The target was the acyl-homoserine-lactone synthase of Enterobacterales.

Target sequence: MNSVIEFFLHDYDDLPSALARELFRLRRKTFRDRLDWKVECVEDMEKDQFDNPNTTYLLGMYEGQLLCGARFINSTHPTMISEIFHNYFDEAIIFPADVPCCEISRLFLDKETRDSASLQGVPASKALFLAMNMYCIKQKYHGMYAVASRGMYAIFRHANWKVEVIR

Starting minibinder: MIIRFFIYPDDNFNDDVDFSDDGIDSGEFGDLLLKLYKIMLKLESDSDSSSDKKYELRVIYNKETKQLEIEVKEL

Predicted complex (target, then binder):
Amino acid sequence: MNSVIEFFLHDYDDLPSALARELFRLRRKTFRDRLDWKVECVEDMEKDQFDNPNTTYLLGMYEGQLLCGARFINSTHPTMISEIFHNYFDEAIIFPADVPCCEISRLFLDKETRDSASLQGVPASKALFLAMNMYCIKQKYHGMYAVASRGMYAIFRHANWKVEVIR
Amino acid sequence: MIIRFFIYPDDNFNDDVDFSDDGIDSGEFGDLLLKLYKIMLKLESDSDSSSDKKYELRVIYNKETKQLEIEVKEL
């Protein structure tokens, strides 16, 4: 039978309150509770300074449940790279001024929903990757930037995504 | 679409490992990207050049054939 994942885009200011709570709870569940990241949490939610009016969310829904998502910020605005990670790298981080780009962050795929019997074998990560490409095509972005582990880099390479390591 | 990485050298940094073992053919993914690009070009060429059109992407997986299909719907 068919499994259908539906992807929607929400700017920060347009994100409905109930969906926002669901998103930030799932981010806490993923990044703090499961992955043990040192992230800022209030109550049962994970939210940081980059969840602001410059942010767009790509959210994947399966049968009314939030399954996966990613966070985008146009590189002309403050990003995790420019504000948090600039001192970690030996050289100044410079986004090309004449080439529209974005930063992606907070990629998640909810393990509990993904492991349900109805989603077994479904390539949810590649579905999310297709949706990310749709957004970038619409925005006319020439590329995406991310700070990631070597493991995440390898995942994108294995998905036949064009990748480049800057640092 | 290209992704450019700044690799975080902390080997204890756990990205979401649930993205692994996707099970889809890499050639199929590339074909779907090309199809998606063609769909988006057509939708963006409509006369409302100034509009902030909203799109829904539906990704449809057939478990028996193990094939993905995509549909893009203007909202």

All structures and effects on binding were predicted from modelled interfaces, and none was measured.

## Variant 1: positions 13, 15 and 57

The starting binder, the first template, received Phe13→Tyr, Asp15→Leu and Leu57→Tyr. Phe13 had touched target Trp37 and Ser149, Asp15 had hydrogen-bonded to Ser149, and Leu57 had lain against target Phe7, Leu130, Ala131 and Met134. Predicted affinity was far lower. The complex could not be modelled reliably, leaving the cause unclear.

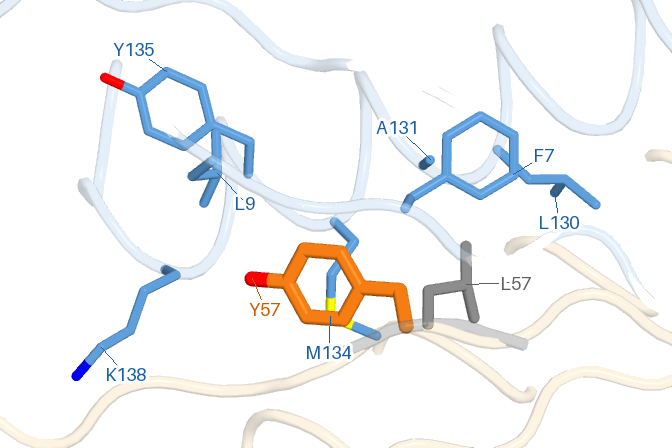
Leu57→Tyr near target Phe7, Leu130 and Met134, with the old side chain gray, the new one orange and target residues blue. Only one of the repeated predictions is pictured each time, with dashes for its possible hydrogen bonds; the discussion ignores those that don't recur across predictions.

## Variant 2: positions 14, 17 and 19

Asn14→Ser, Val17→Leu and Phe19→Tyr altered the long loop. Asn14 had bonded to target Trp37, Val17 had lacked stable contacts, and Phe19 had occupied a hydrophobic pocket including target Leu107, Phe129 and Met152. Predicted affinity was essentially unchanged, and the template stayed. The binder shifted and Tyr19 moved to target Arg157; the contacts did not explain this tolerance.

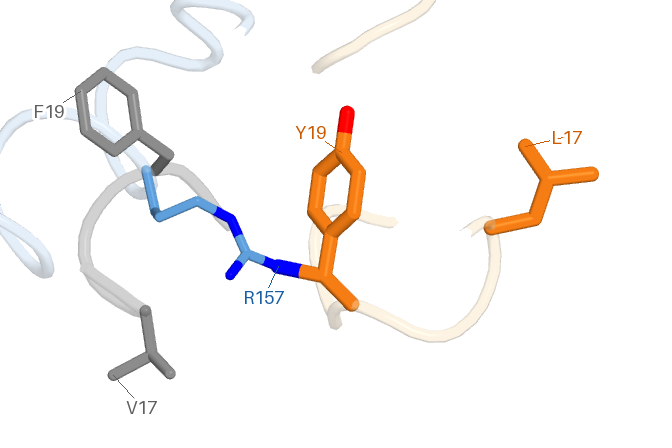
Phe19→Tyr and Val17→Leu with target Arg157, the old binder overlaid on the new pose.

## Variant 3: positions 33, 36 and 56

Leu33→Ala and Leu36→Tyr changed helix residues facing target Leu130, Asn133 and Met134, while Glu56→Leu removed a charge near target Glu6. The variant underperformed badly in silico. The binder moved, Ala33 only grazed the target, and Tyr36 retained just Met134, suggesting poorer helix packing.

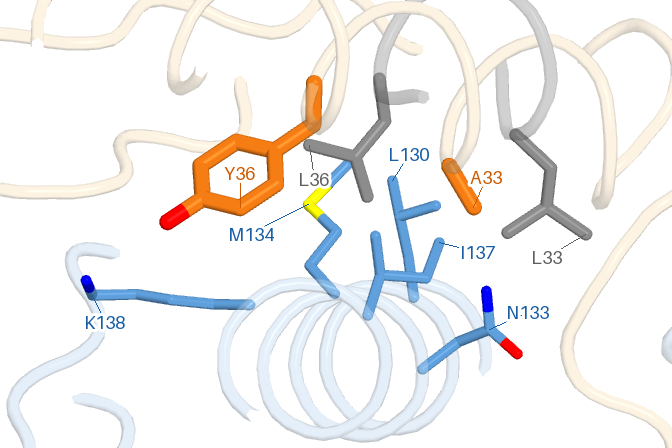
Leu36→Tyr and Leu33→Ala near target Leu130, Asn133 and Met134.

## Variant 4: positions 4, 9 and 56

Arg4→Gly, Pro9→Tyr and Glu56→Ser replaced residues that had, respectively, formed a salt bridge with target Glu164, touched Tyr88 and sat near Glu6. Predicted affinity was higher, and this became the template. The first strand apparently slid by two residues: Gly4 paired with target His142 and Met144, and Tyr9 reached Arg150, Tyr153 and Arg167. The new register or relief of charge repulsion could have helped.

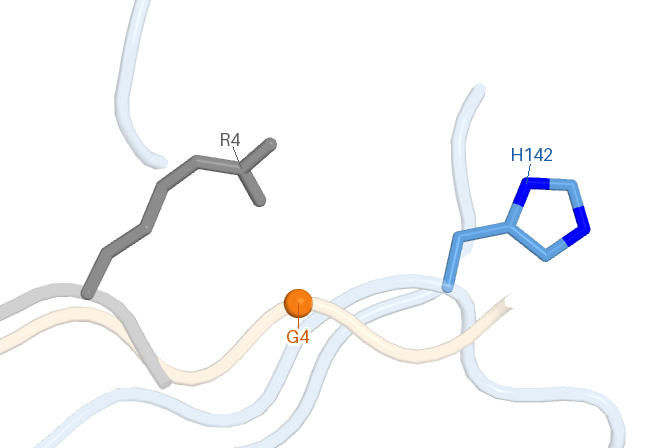
Arg4→Gly with target His142, the old binder overlaid on the new pose.

## Variant 5: positions 5, 7 and 57

Phe5→Ile and Ile7→Asn changed first-strand residues that had both contacted target Phe156 and Val163, and Leu57→Phe enlarged a neighbor of target Met134. The variant underperformed in silico. Phe57 kept its partners, but Ile5 lost target Trp161 and Asn7 retained only a backbone bond, now to Arg167. A polar side chain probably suited this hydrophobic strip poorly.

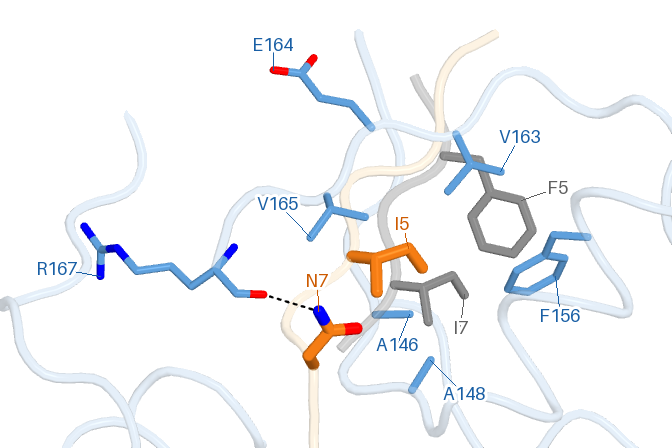
Phe5→Ile and Ile7→Asn near target Phe156 and Val163, the old binder overlaid on the new pose.

## Variant 6: positions 5, 29 and 59

Phe5→Leu, Phe29→Trp and Val59→Ala replaced residues resting on target Trp161, Phe129 and Ala127, respectively. The variant matched the template in silico and was not adopted. Leu5 and Trp29 preserved most contacts, probably because both remained large and hydrophobic, while Ala59 kept only backbone pairing.

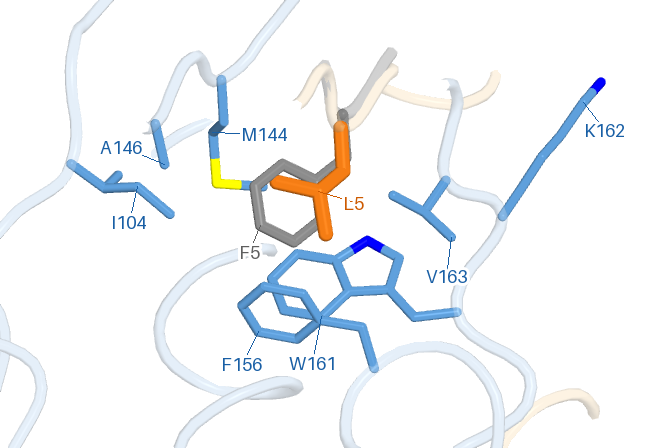
Phe5→Leu among target Met144, Phe156 and Trp161.

## Variant 7: positions 15, 36 and 40

Asp15→Ser changed a hydrogen-bond partner of target Ser149, while Leu36→His and Met40→Asp replaced helix residues covering target Met134. Predicted affinity was lower. Ser15 bonded to the Ser149 backbone, His36 moved to target Leu130, and Asp40 lay against Met134 and Ile137, where desolvating a charge was probably costly.

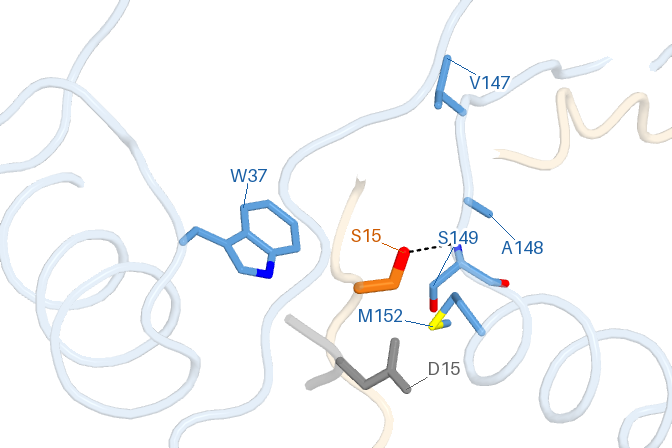
Asp15→Ser near target Trp37 and Ser149, the old binder overlaid on the new pose.

## Variant 8: positions 6, 21 and 29

Phe6→Met, Asp21→Tyr and Phe29→Trp came together. Phe6 had paired with target Met144 and Ala146, Asp21 had formed salt bridges with Arg114 and Lys126, and Phe29 had touched Phe129. The combination underperformed in silico. Met6 lost its strand pairing and Tyr21 traded the salt bridges for target His158. These losses were likelier causes than Trp29, which had been tolerated earlier.

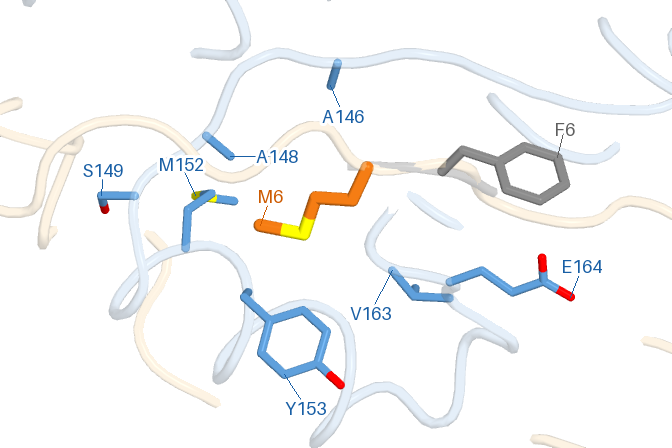
Phe6→Met near target Ala146 and Glu164.

## Variant 9: positions 2, 22 and 40

Ile2→Tyr and Asp22→Val altered residues that had scarcely reached the target, and Met40→Val shortened one spanning target Met134, Ile137 and Lys138. Predicted affinity fell below the template's. Tyr2 stayed peripheral and Val22 gained target Phe129 and Ile155, but Val40 lost Met134. That loss, or fewer hydrogen bonds from the binder's loop, may have outweighed the gain.

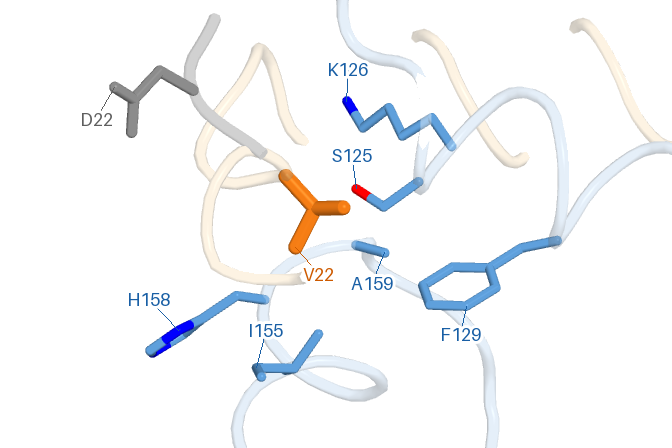
Asp22→Val near target Phe129 and Ile155, the old binder overlaid on the new pose.

## Variant 10: positions 10, 55 and 68

Asp10→Leu, Tyr55→Trp and Leu68→Phe replaced residues touching target Val147, Lys138 and Pro123, respectively. The result was a lower predicted affinity. All three gained contacts, Leu10 reaching target Phe85 and Tyr88, but binder Ile7 lost Phe156 and Val163. The added bulk may have disturbed the first strand.

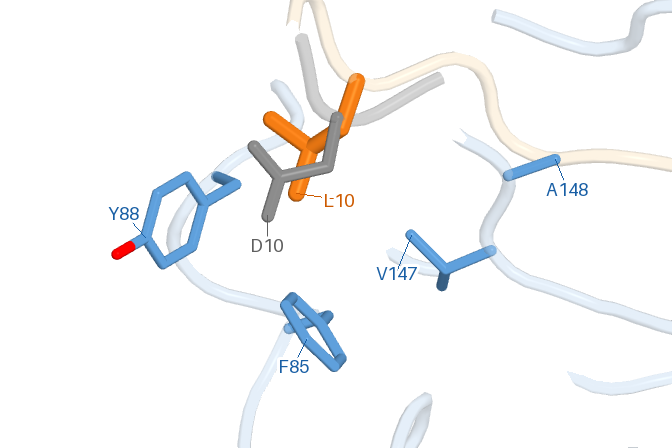
Asp10→Leu beside target Phe85, Tyr88 and Val147.

## Variant 11: positions 14, 32 and 72

Asn14→Leu removed a hydrogen-bond partner of the target Leu35 backbone, while Leu32→Ile and Val72→Met changed neighbors of target Leu130 and Met134. In silico, the variant underperformed. Ile32 and Met72 kept those partners, but Leu14 found none and binder Asp21 lost polar bonds, suggesting a less securely held loop.

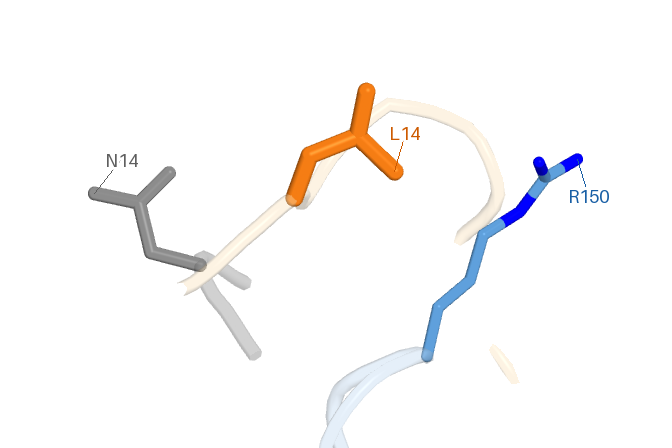
Asn14→Leu with target Arg150, the old binder overlaid on the new pose.

## Variant 12: positions 9, 59 and 75

Tyr9→Phe, Val59→Leu and Leu75→Lys changed residues that had paired with target Arg167, touched Phe7 and grazed Phe8, respectively. Predicted affinity was lower. Phe9 kept its packing but lost the backbone bond, and Leu59 exchanged target Phe7 for Pro123. Either could have loosened a strand's fit.

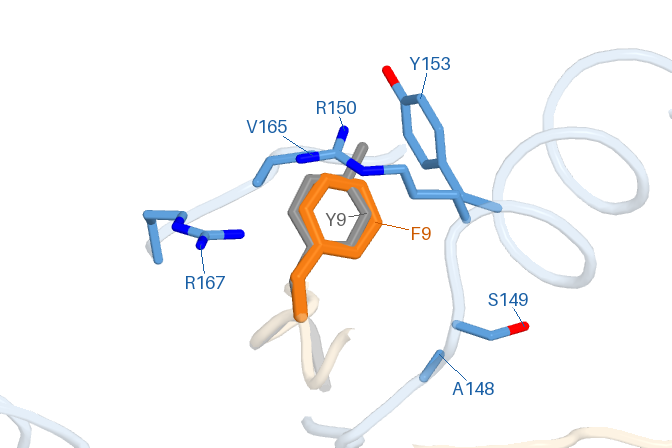
Tyr9→Phe among target Arg150, Tyr153 and Arg167.

## Variant 13: positions 3, 9 and 17

Ile3→Pro, Tyr9→Ile and Val17→Leu were combined. Ile3 had touched target Cys136 and Ile137, Tyr9 had lain against Arg150 and Tyr153, and Val17 had lacked a lasting partner. The variant outperformed the template in silico and replaced it. Pro3 kept its contacts, strand-favoring Ile9 preserved pairing with target Arg167, and Leu17 reached Phe31, Leu107 and Met152. This hydrophobic burial may have contributed, although Leu17 had found no partner in variant 2.

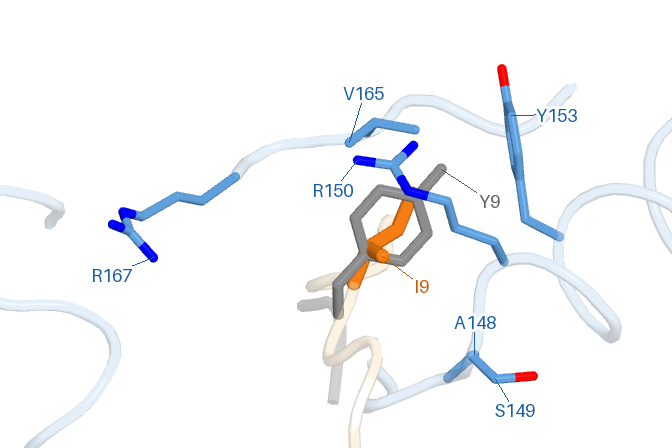
Tyr9→Ile among target Arg150, Tyr153 and Val165.

## Variant 14: positions 3, 4 and 56

Pro3→Thr, Gly4→Arg and Ser56→Ile replaced residues that had touched target Cys136, paired with His142 and Met144, and hydrogen-bonded to Glu6, respectively. Predicted affinity held level, so the template remained. Thr3 bonded to the target Tyr141 backbone and Arg4 formed a salt bridge with Glu164, gains perhaps offset by Ile56 losing Glu6.

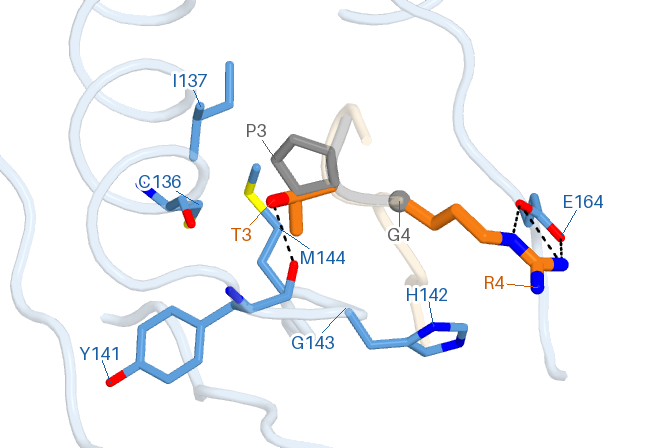
Pro3→Thr and Gly4→Arg near target Tyr141, Met144 and Glu164.

## Variant 15: positions 7, 19 and 57

Ile7→Val shortened a neighbor of target Val163, while Phe19→Tyr and Leu57→Tyr put hydroxyl groups at hydrophobic sites around target Leu107 and Leu130. The variant underperformed in silico. Val7 stayed paired, Tyr19 largely left its pocket, and Tyr57 packed only against target Met134. Since Tyr19 had been tolerated once, Tyr57 was the stronger suspect.

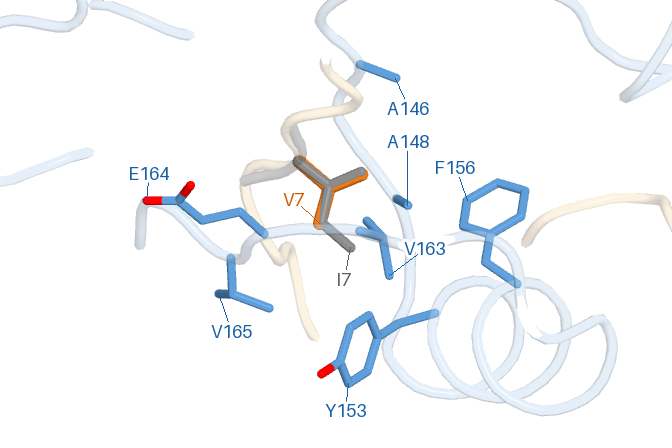
Ile7→Val near target Phe156, Val163 and Val165.

## Variant 16: positions 4, 7 and 14

Gly4→Arg and Ile7→Val changed residues paired with target Met144 and Ile166, respectively, and Asn14→Ser replaced one bonded to Leu35 and Trp37. The variant performed much like the template in silico and was not retained. Arg4 again reached target Glu164, while Ser14 made only glancing contact. Intact strand pairing probably explained the tolerance.

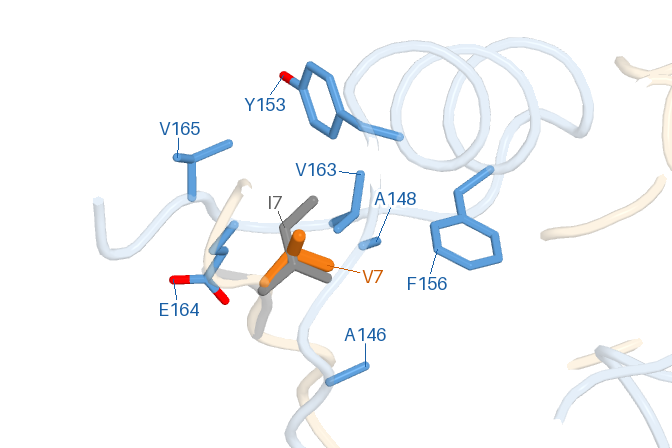
Ile7→Val beside target Phe156, Val163 and Glu164.

## Variant 17: positions 24, 57 and 59

Ile24→Glu replaced a residue touching target Lys126 and Ala159, while Leu57→Lys and Val59→Phe changed two resting on target Phe7. Predicted affinity was much lower. Glu24 made little contact, and Phe59 spread onto target Leu130 and Ala131, which Lys57 had left. A charge beside this hydrophobic patch, or crowding, probably hurt.

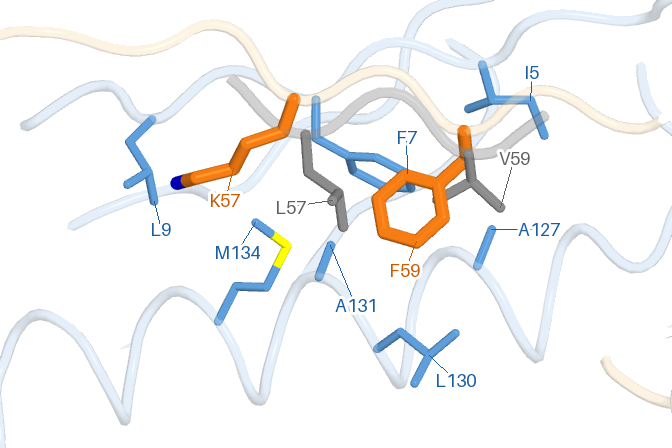
Val59→Phe and Leu57→Lys near target Phe7, Leu130 and Met134.

## Variant 18: positions 6, 16 and 33

Phe6→Tyr, Asp16→Phe and Leu33→Phe replaced residues contacting target Tyr145, Arg34 and Asn133, respectively. Predicted affinity barely moved, and the template stood. Tyr6 added a hydrogen bond to target His142, Phe16 moved to Gly151 and Met152, and Phe33 kept Asn133. Lost loop contacts with target Trp37 may have cancelled any gain.

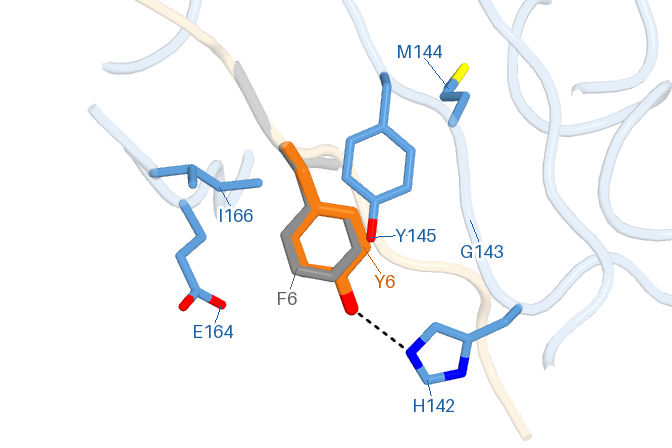
Phe6→Tyr beside target His142, Tyr145 and Glu164.

## The final design and the target's preferences

Variant 13 was the best design and outperformed the starting binder in silico. It carried Ile3→Pro, Arg4→Gly, Pro9→Ile, Val17→Leu and Glu56→Ser.

Final sequence: MIPGFFIYIDDNFNDDLDFSDDGIDSGEFGDLLLKLYKIMLKLESDSDSSSDKKYSLRVIYNKETKQLEIEVKEL

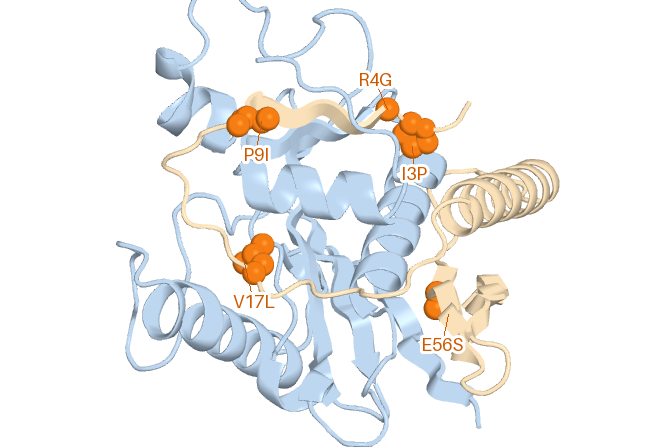
The final complex, with the target pale blue, the binder pale orange and side chains differing from the start as orange spheres.

Because changes came in threes, individual preferences remained inferences. The predictions favored two binder strands pairing with the target's backbone. Residues 4–10 ran between target His142–Ala148 and Glu164–Arg167, best with hydrophobic side chains at 5, 7 and 9 and an aromatic ring at 6. Residues 57–63 paired with the target's N-terminal strand, with leucine at 57, a small hydrophobic residue at 59 and no negative charge at 56.

Along the target helix bearing Leu130, Met134 and Ile137, the predictions favored a binder aromatic at 29, sizeable hydrophobic residues at 33 and 36, and methionine at 40. The best loop buried Leu17 and Phe19 near target Leu107 and Met152, with polar residues at 14, 15 and 18 supplying hydrogen bonds and salt bridges.

The modelled outcomes argued against aromatic or charged residues at 57, polar groups at 7 or 40, tyrosine or histidine at 36, and added bulk at the expense of strand pairing.